The target is the medium/long-chain acyl-CoA thioesterase YigI from Acidobacteriota.

Target sequence: MPFEHKLNLRVARKHSDGVTVHFALRPEYLNLTGVLHGGVTASIADEAAWHAIENRFGYGARKSTTTEMKVNYLRPIGGKKVIARAYLLRAGATLCVSRVDIYDDRKNLSAIAIVTYMLL

Starting minibinder: SLEDELKGLTKEDPRKIVLDARGLSKDEAIAAVRRILERAVEDGVDPYEVSWYLQENIDVSDADWEVIDREATRIADELEAAAAQ

Structure prediction before any mutation:
Amino acid sequence: MPFEHKLNLRVARKHSDGVTVHFALRPEYLNLTGVLHGGVTASIADEAAWHAIENRFGYGARKSTTTEMKVNYLRPIGGKKVIARAYLLRAGATLCVSRVDIYDDRKNLSAIAIVTYMLL
Amino acid sequence: SLEDELKGLTKEDPRKIVLDARGLSKDEAIAAVRRILERAVEDGVDPYEVSWYLQENIDVSDADWEVIDREATRIADELEAAAAQ
Repeated sequence: MPFEHKLNLRVARKHSDGVTVHFALRPEYLNLTGVLHGGVTASIADEAAWHAIENRFGYGARKSTTTEMKVNYLRPIGGKKVIARAYLLRAGATLCVSRVDIYDDRKNLSAIAIVTYMLL
Repeated sequence: SLEDELKGLTKEDPRKIVLDARGLSKDEAIAAVRRILERAVEDGVDPYEVSWYLQENIDVSDADWEVIDREATRIADELEAAAAQ
């Protein structure tokens, strides 16, 4: 099964410039110290950016793929959920660039990402 | 009115409250959010949990959303700090 279908991610709010998504944490996503694996954080950023693109163009209207992502990890993430606010900063003819701000369940900014998608 | 909407909250689970803020000024919406979060703390409900629920269930413009969300965060921080003394 695709990895994306195993993520428990929900679009909580659609904005004119992007989306807010919620992601429920599961024990298998945590390292030995109870902190979210950085790779899962990156996957959340990627999915949130994808939702921002789909929100702009209509779900299923354009195929796209991630070409680049940079994540800065600011704070360990624990607790029960992660919240990602994705901003679609640029939607060009070929490339879409998004910023994703990732919060823990106490609303602490815990990671930021820039994600580039190529429209196909 | 805001006061009328808030009078009904004594029996509702704060995690399920929907707030129609379309007719409210920004300040009125913030006051309503504060009252809902205060109710959450009184009921032993995590104010951050209610704050996240309101993101889905408050009807405002995008510009007002950013301000209201920021204030909701500040209010939840205040209430959690006060509860911990």

Every structure and every effect on binding described here is computed rather than measured.

## Candidate 1

Problem: Evaluate how Q55M, in helix 3, affects the starting binder.

Solution: It is predicted to outperform the start and becomes the running best. The start has no reliable docked position, whereas M55 now hydrogen-bonds through its backbone to target R13. That bond does not explain why methionine's side chain helps.

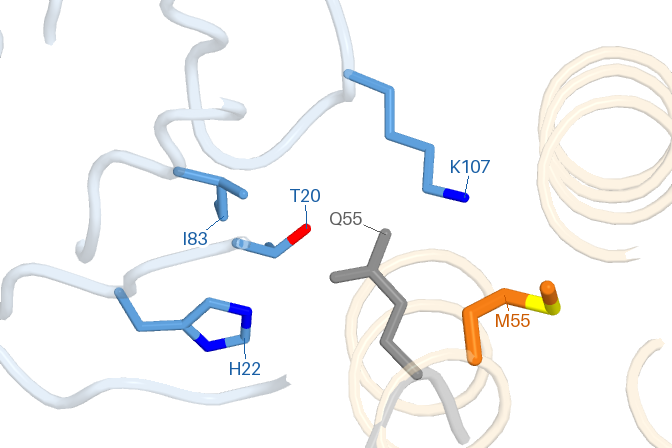
Q55M near target T20, H22, I83 and K107, with the old side chain gray, the new one orange and target residues blue. Here and below, any dashes link polar atoms that lie close in one sampled model; the text goes by what most predictions agree on, which may be fewer bonds.

## Candidate 2

Problem: Would dropping D69P mean missing a better binder?

Solution: No, drop it; predicted binding declines sharply. Binder D69 forms a salt bridge with target K107, and the variant has no dependable pose. Proline removes the charge and may distort helix 4.

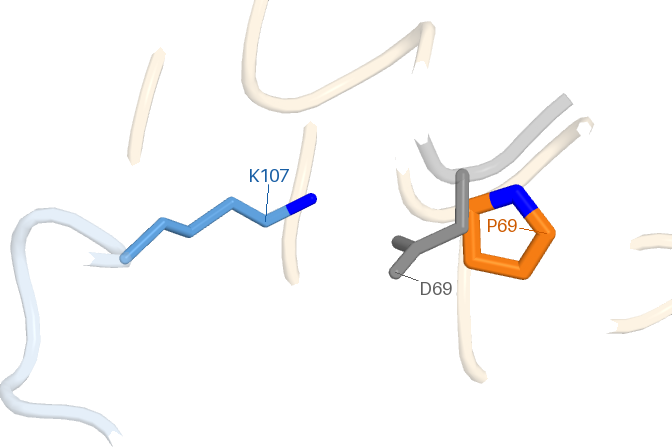
D69P overlaid on the earlier pose, beside target K107.

## Candidate 3

Problem: Is E66K at least as good as the running best?

Solution: No, it is predicted to fall far short. In helix 4, E66 pairs with target R85 and hydrogen-bonds to target Y87. Docking becomes uncertain with lysine, plausibly because it repels the arginine.

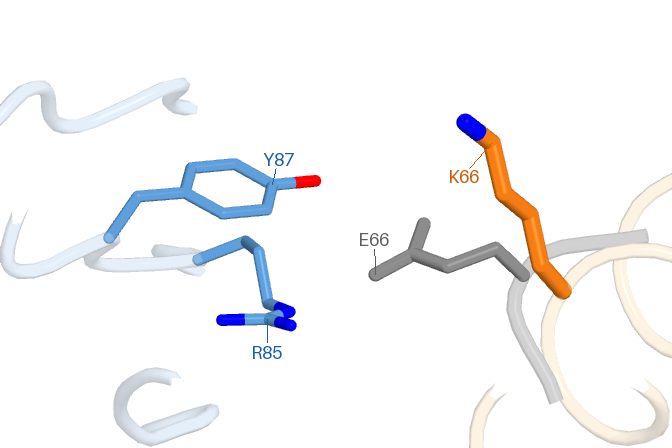
E66K beside target R85 and Y87.

## Candidate 4

Problem: Evaluate W52F against the running best.

Solution: It is predicted to bind far better and is carried forward. In helix 3, W52 rests against target K81, I83, Y103 and K107 and hydrogen-bonds to the target's D105 backbone. F52 trades that bond and the Y103 contact for packing against D105. Binder E49 gains a salt bridge with target K81, while binder Y48 and S51 release K107. The smaller ring may fit this patch better.

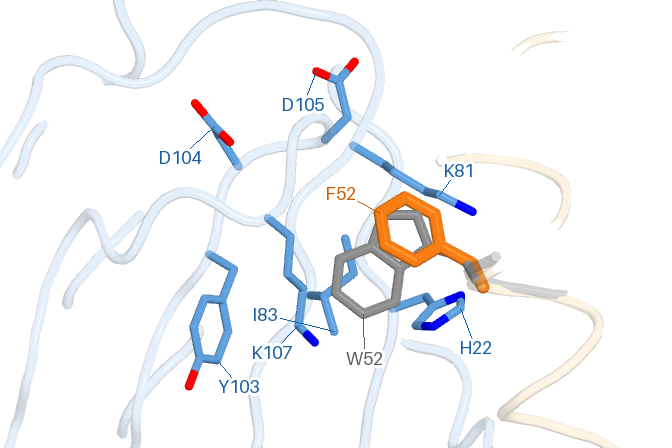
W52F among target K81, I83, Y103, D105 and K107.

## Candidate 5

Problem: Would skipping E49I + F52Y + W65Y forfeit an improvement?

Solution: No, predicted binding drops steeply, with no settled pose. The substitutions affect E49's salt bridge with target K81, F52's packing around target I83, and W65's packing against target R13 and H15. Their effects cannot be separated.

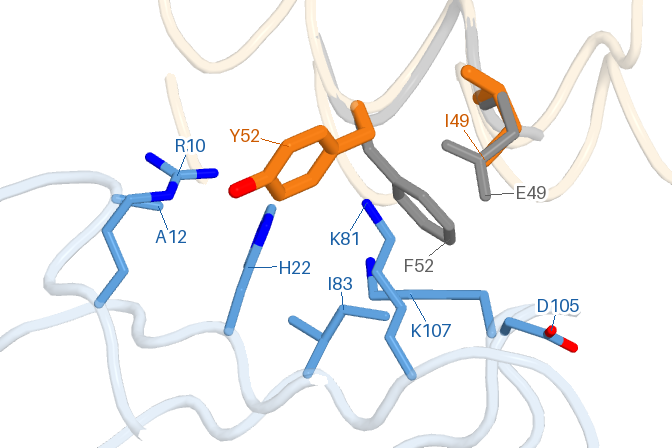
E49I + F52Y overlaid on the earlier pose, near target K81, I83, D105 and K107.

## Candidate 6

Problem: The running best sets the bar. Does Y48R + V60W + D62E clear it?

Solution: No, it is predicted to miss widely and cannot be placed reliably. Beforehand, binder Y48 leans on target R106, loop residue V60 grazes target R13, and D62 engages target H15 and S16. Any of the substitutions could be responsible.

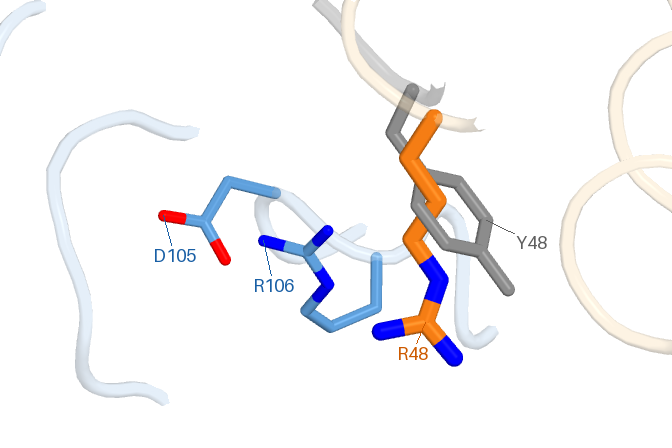
Y48R overlaid on the earlier pose, beside target D105 and R106.

## Candidate 7

Problem: Evaluate M55Q + D62R + D69F against the running best.

Solution: It is predicted to underperform badly, with no convincing pose. It undoes Q55M, puts a positive charge by target H15 and S16, and removes the acid paired with target K107. Each may contribute.

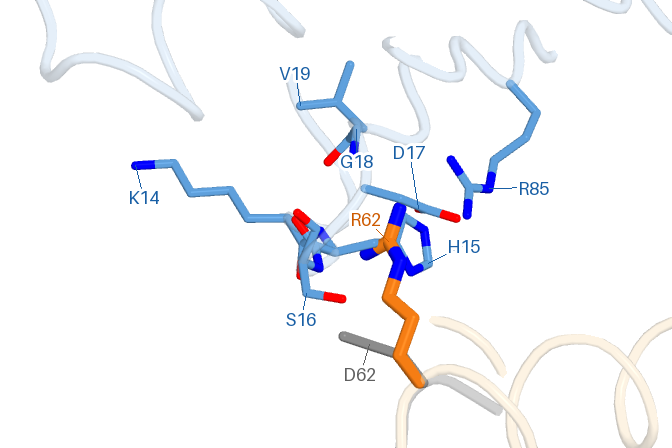
D62R overlaid on the earlier pose, near target H15, S16, D17 and R85.

## Candidate 8

Problem: Would dropping D62Q mean missing a better binder?

Solution: No, expected binding is far weaker, and docking is uncertain. At the start of helix 4, D62 lies against target H15 and hydrogen-bonds to target S16, including its backbone. Longer, neutral glutamine probably cannot reproduce that fit.

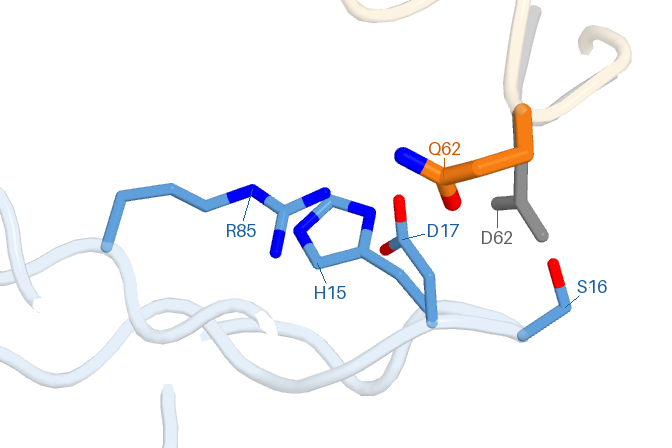
D62Q overlaid on the earlier pose, beside target H15 and S16.

## Candidate 9

Problem: Does D43E + W65L + D77R at least match the running best?

Solution: Yes, it is predicted to surpass it, and all three are carried forward. Position 43, in helix 2, makes no lasting target contact either way. In helix 4, L65 keeps tryptophan's packing against target R13 but not H15, and R77 hydrogen-bonds to the backbone of target R106, a residue D77 only brushes.

Binder D62 gains a hydrogen bond to target H15, and binder E80 settles against R106. Binder E56 loses its backbone bond to R13, while binder E66 leaves both its partner, target R85, and the like-charged target D17. No single substitution can take the credit.

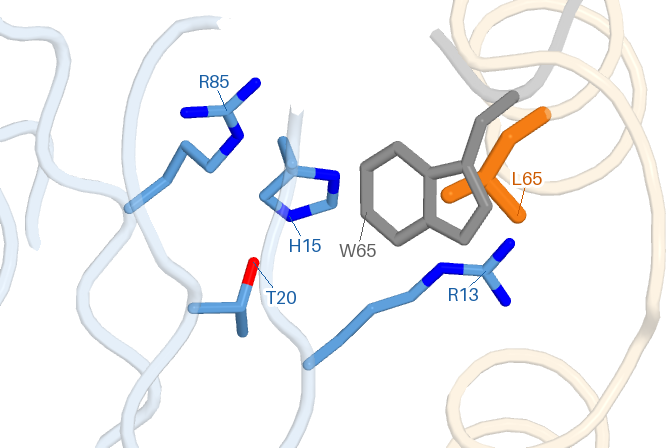
W65L near target R13, H15, T20 and R85.

## Candidate 10

Problem: Evaluate how T73G affects the running best.

Solution: It is predicted to underperform. T73, in helix 4, presses against target K107, which glycine hardly reaches. Binder D69 gains a backbone bond to K107, but binder V60 and D62 lose hydrogen bonds to target R13 and H15, respectively. Lost packing and a looser helix are plausible causes.

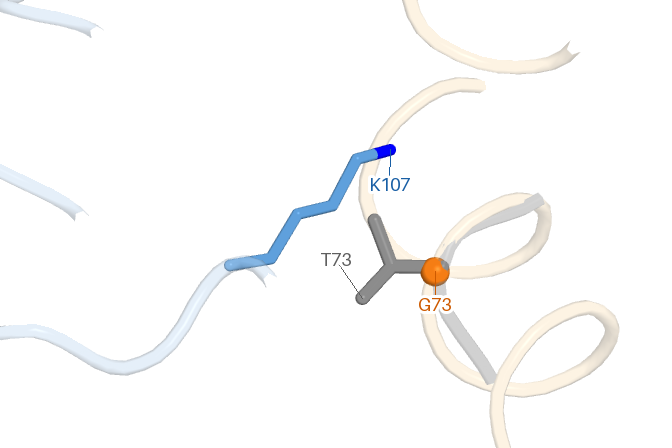
T73G beside target K107.

## Candidate 11

Problem: Would leaving out L65W forfeit an improvement?

Solution: No, predicted binding is about the same, so L65 stays. Tryptophan restores packing against target H15, binder E56's backbone bond to target R13 and binder E66's bridge to target R85, but binder D62 loses its bond to H15. This suggests that candidate 9 owes its gain to D43E, D77R or both.

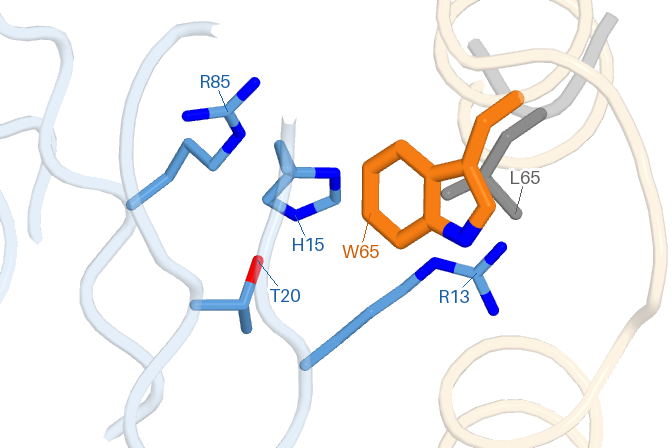
L65W near target R13, H15, T20 and R85.

## Candidate 12

Problem: Does D46E clear the bar set by the running best?

Solution: No, it is predicted to fall far short. Either acid at this loop position pairs with target R106. Binder R77 gains hydrogen bonds to target N108 and the K107 backbone, while binder D62 loses its bond to target H15. These contacts do not explain so large a decline.

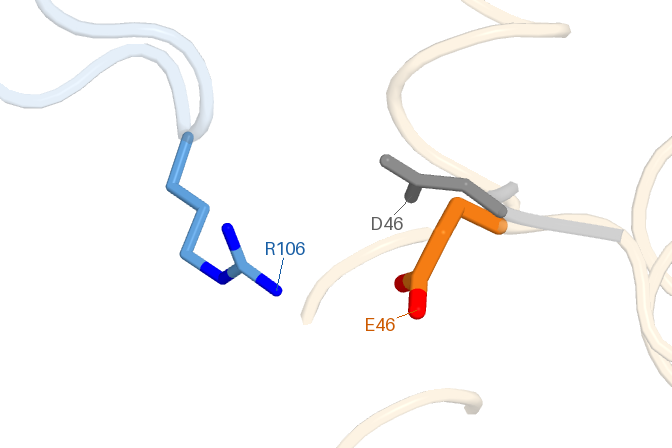
D46E beside target R106.

## Candidate 13

Problem: Evaluate E56K against the running best.

Solution: It is predicted to bind far worse, with no trustworthy pose. E56, in helix 3, forms a salt bridge with target R10 and lies against target A12. Lysine probably turns that attraction into repulsion.

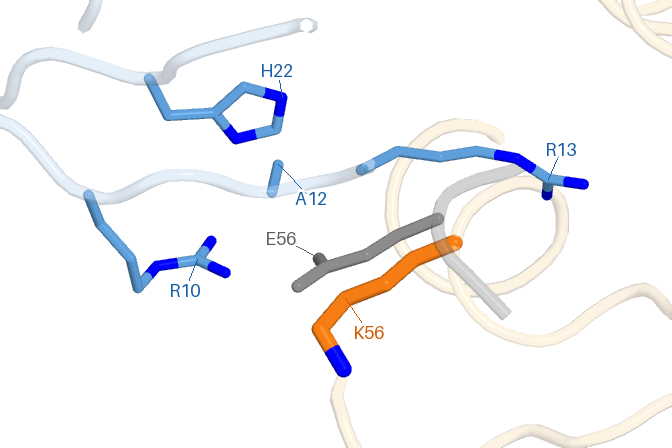
E56K overlaid on the earlier pose, near target R10, A12, R13 and H22.

## Candidate 14

Problem: Would dropping L65R mean missing a better binder?

Solution: No, drop it; modelled binding declines sharply. Like leucine, arginine lies against target R13, but it brings positive charges together. Repulsion may explain why binder V60 loses its backbone bond to R13 and binder D62 lets go of target H15.

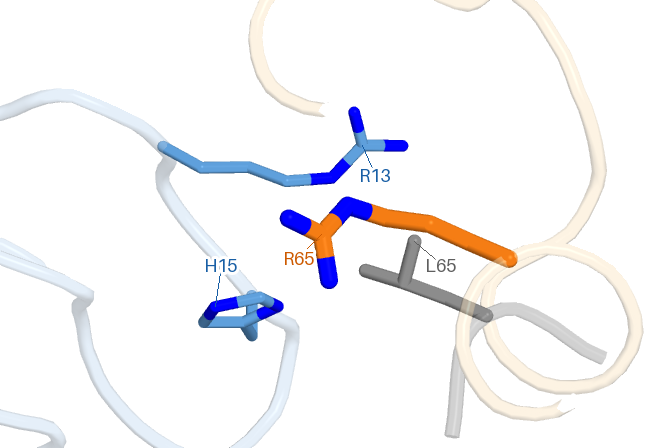
L65R beside target R13 and H15.

## Candidate 15

Problem: Is F52M + V60R + L65Q at least as good as the running best?

Solution: No, it is predicted to be far weaker and finds no clear pose. The binder loses its ring against target K81, I83, D105 and K107. Beside target R13, position 60 turns positive and position 65 polar. All are plausible costs, but none is isolated.

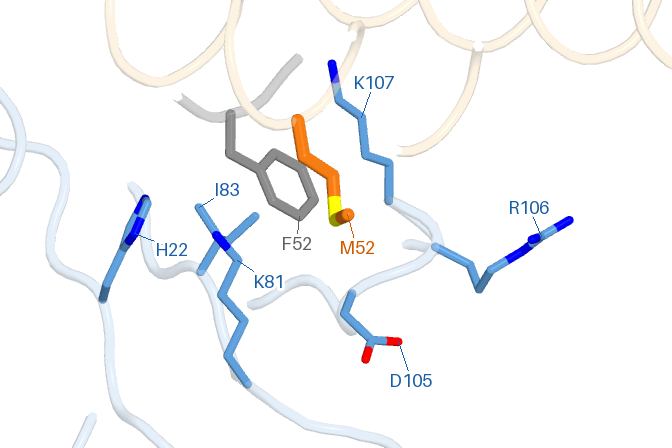
F52M among target K81, I83, D105 and K107.

## Candidate 16

Problem: Evaluate how D46N affects the running best.

Solution: It is predicted to underperform by a wide margin, and docking becomes unreliable. Asparagine keeps aspartate's size but cannot form its salt bridge with target R106. Together with D46E, this suggests that both charge and length matter.

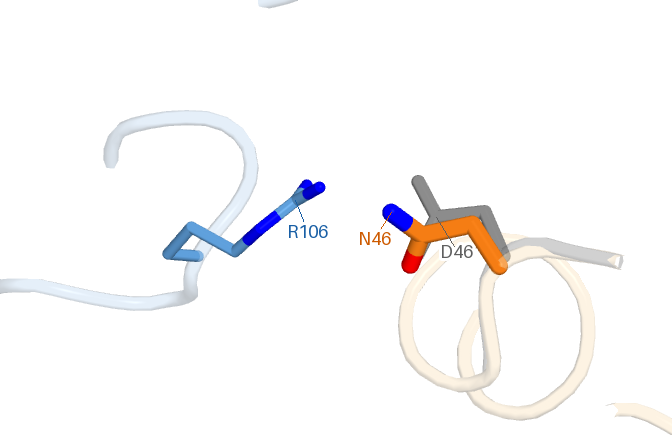
D46N overlaid on the earlier pose, beside target R106.

## Candidate 17

Problem: Would skipping E49N forfeit an improvement?

Solution: No, predicted binding falls steeply, with no dependable pose. Despite its earlier bridge to target K81, E49 in helix 3 has no persistent target contact in the running best, so the contacts leave this result unexplained.

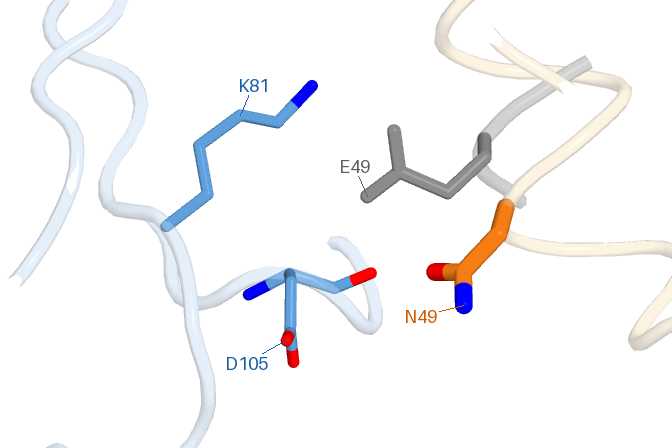
E49N near target K81 and D105.

## What the predictions favor

The best design overall carries D43E + W52F + Q55M + W65L + D77R and is predicted to bind far better than the start, with a confidently modelled interface.

Final sequence: SLEDELKGLTKEDPRKIVLDARGLSKDEAIAAVRRILERAVEEGVDPYEVSFYLMENIDVSDADLEVIDREATRIARELEAAAAQ

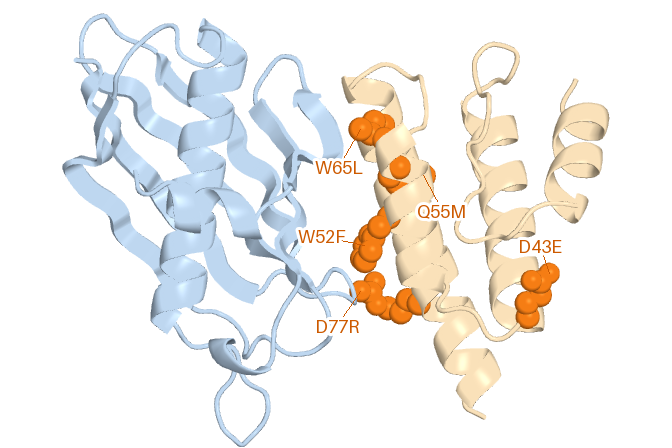
The final complex, with the target pale blue, the binder pale orange and side chains that differ from the start as orange spheres.

The predictions favor acidic binder residues facing the target's positive side chains: D46 and E80 at target R106, E56 at target R10, and D69 at target K107. Short aspartate is preferred at binder position 46, and also at 62, where it meets target H15 and S16.

For packing, they favor phenylalanine at binder position 52 against target K81, I83, D105 and K107, leucine or tryptophan at 65 against target R13, and threonine over glycine at 73. Methionine is preferred to glutamine at 55. The backbones of binder M55, I58 and V60 hold target R13, while binder Y48 and R77 engage target R106.

They disfavor positive charges at binder positions 56, 65 and 66, proline at 69, and neutral amides in place of D46, D62 or even E49, which has no lasting partner on the target.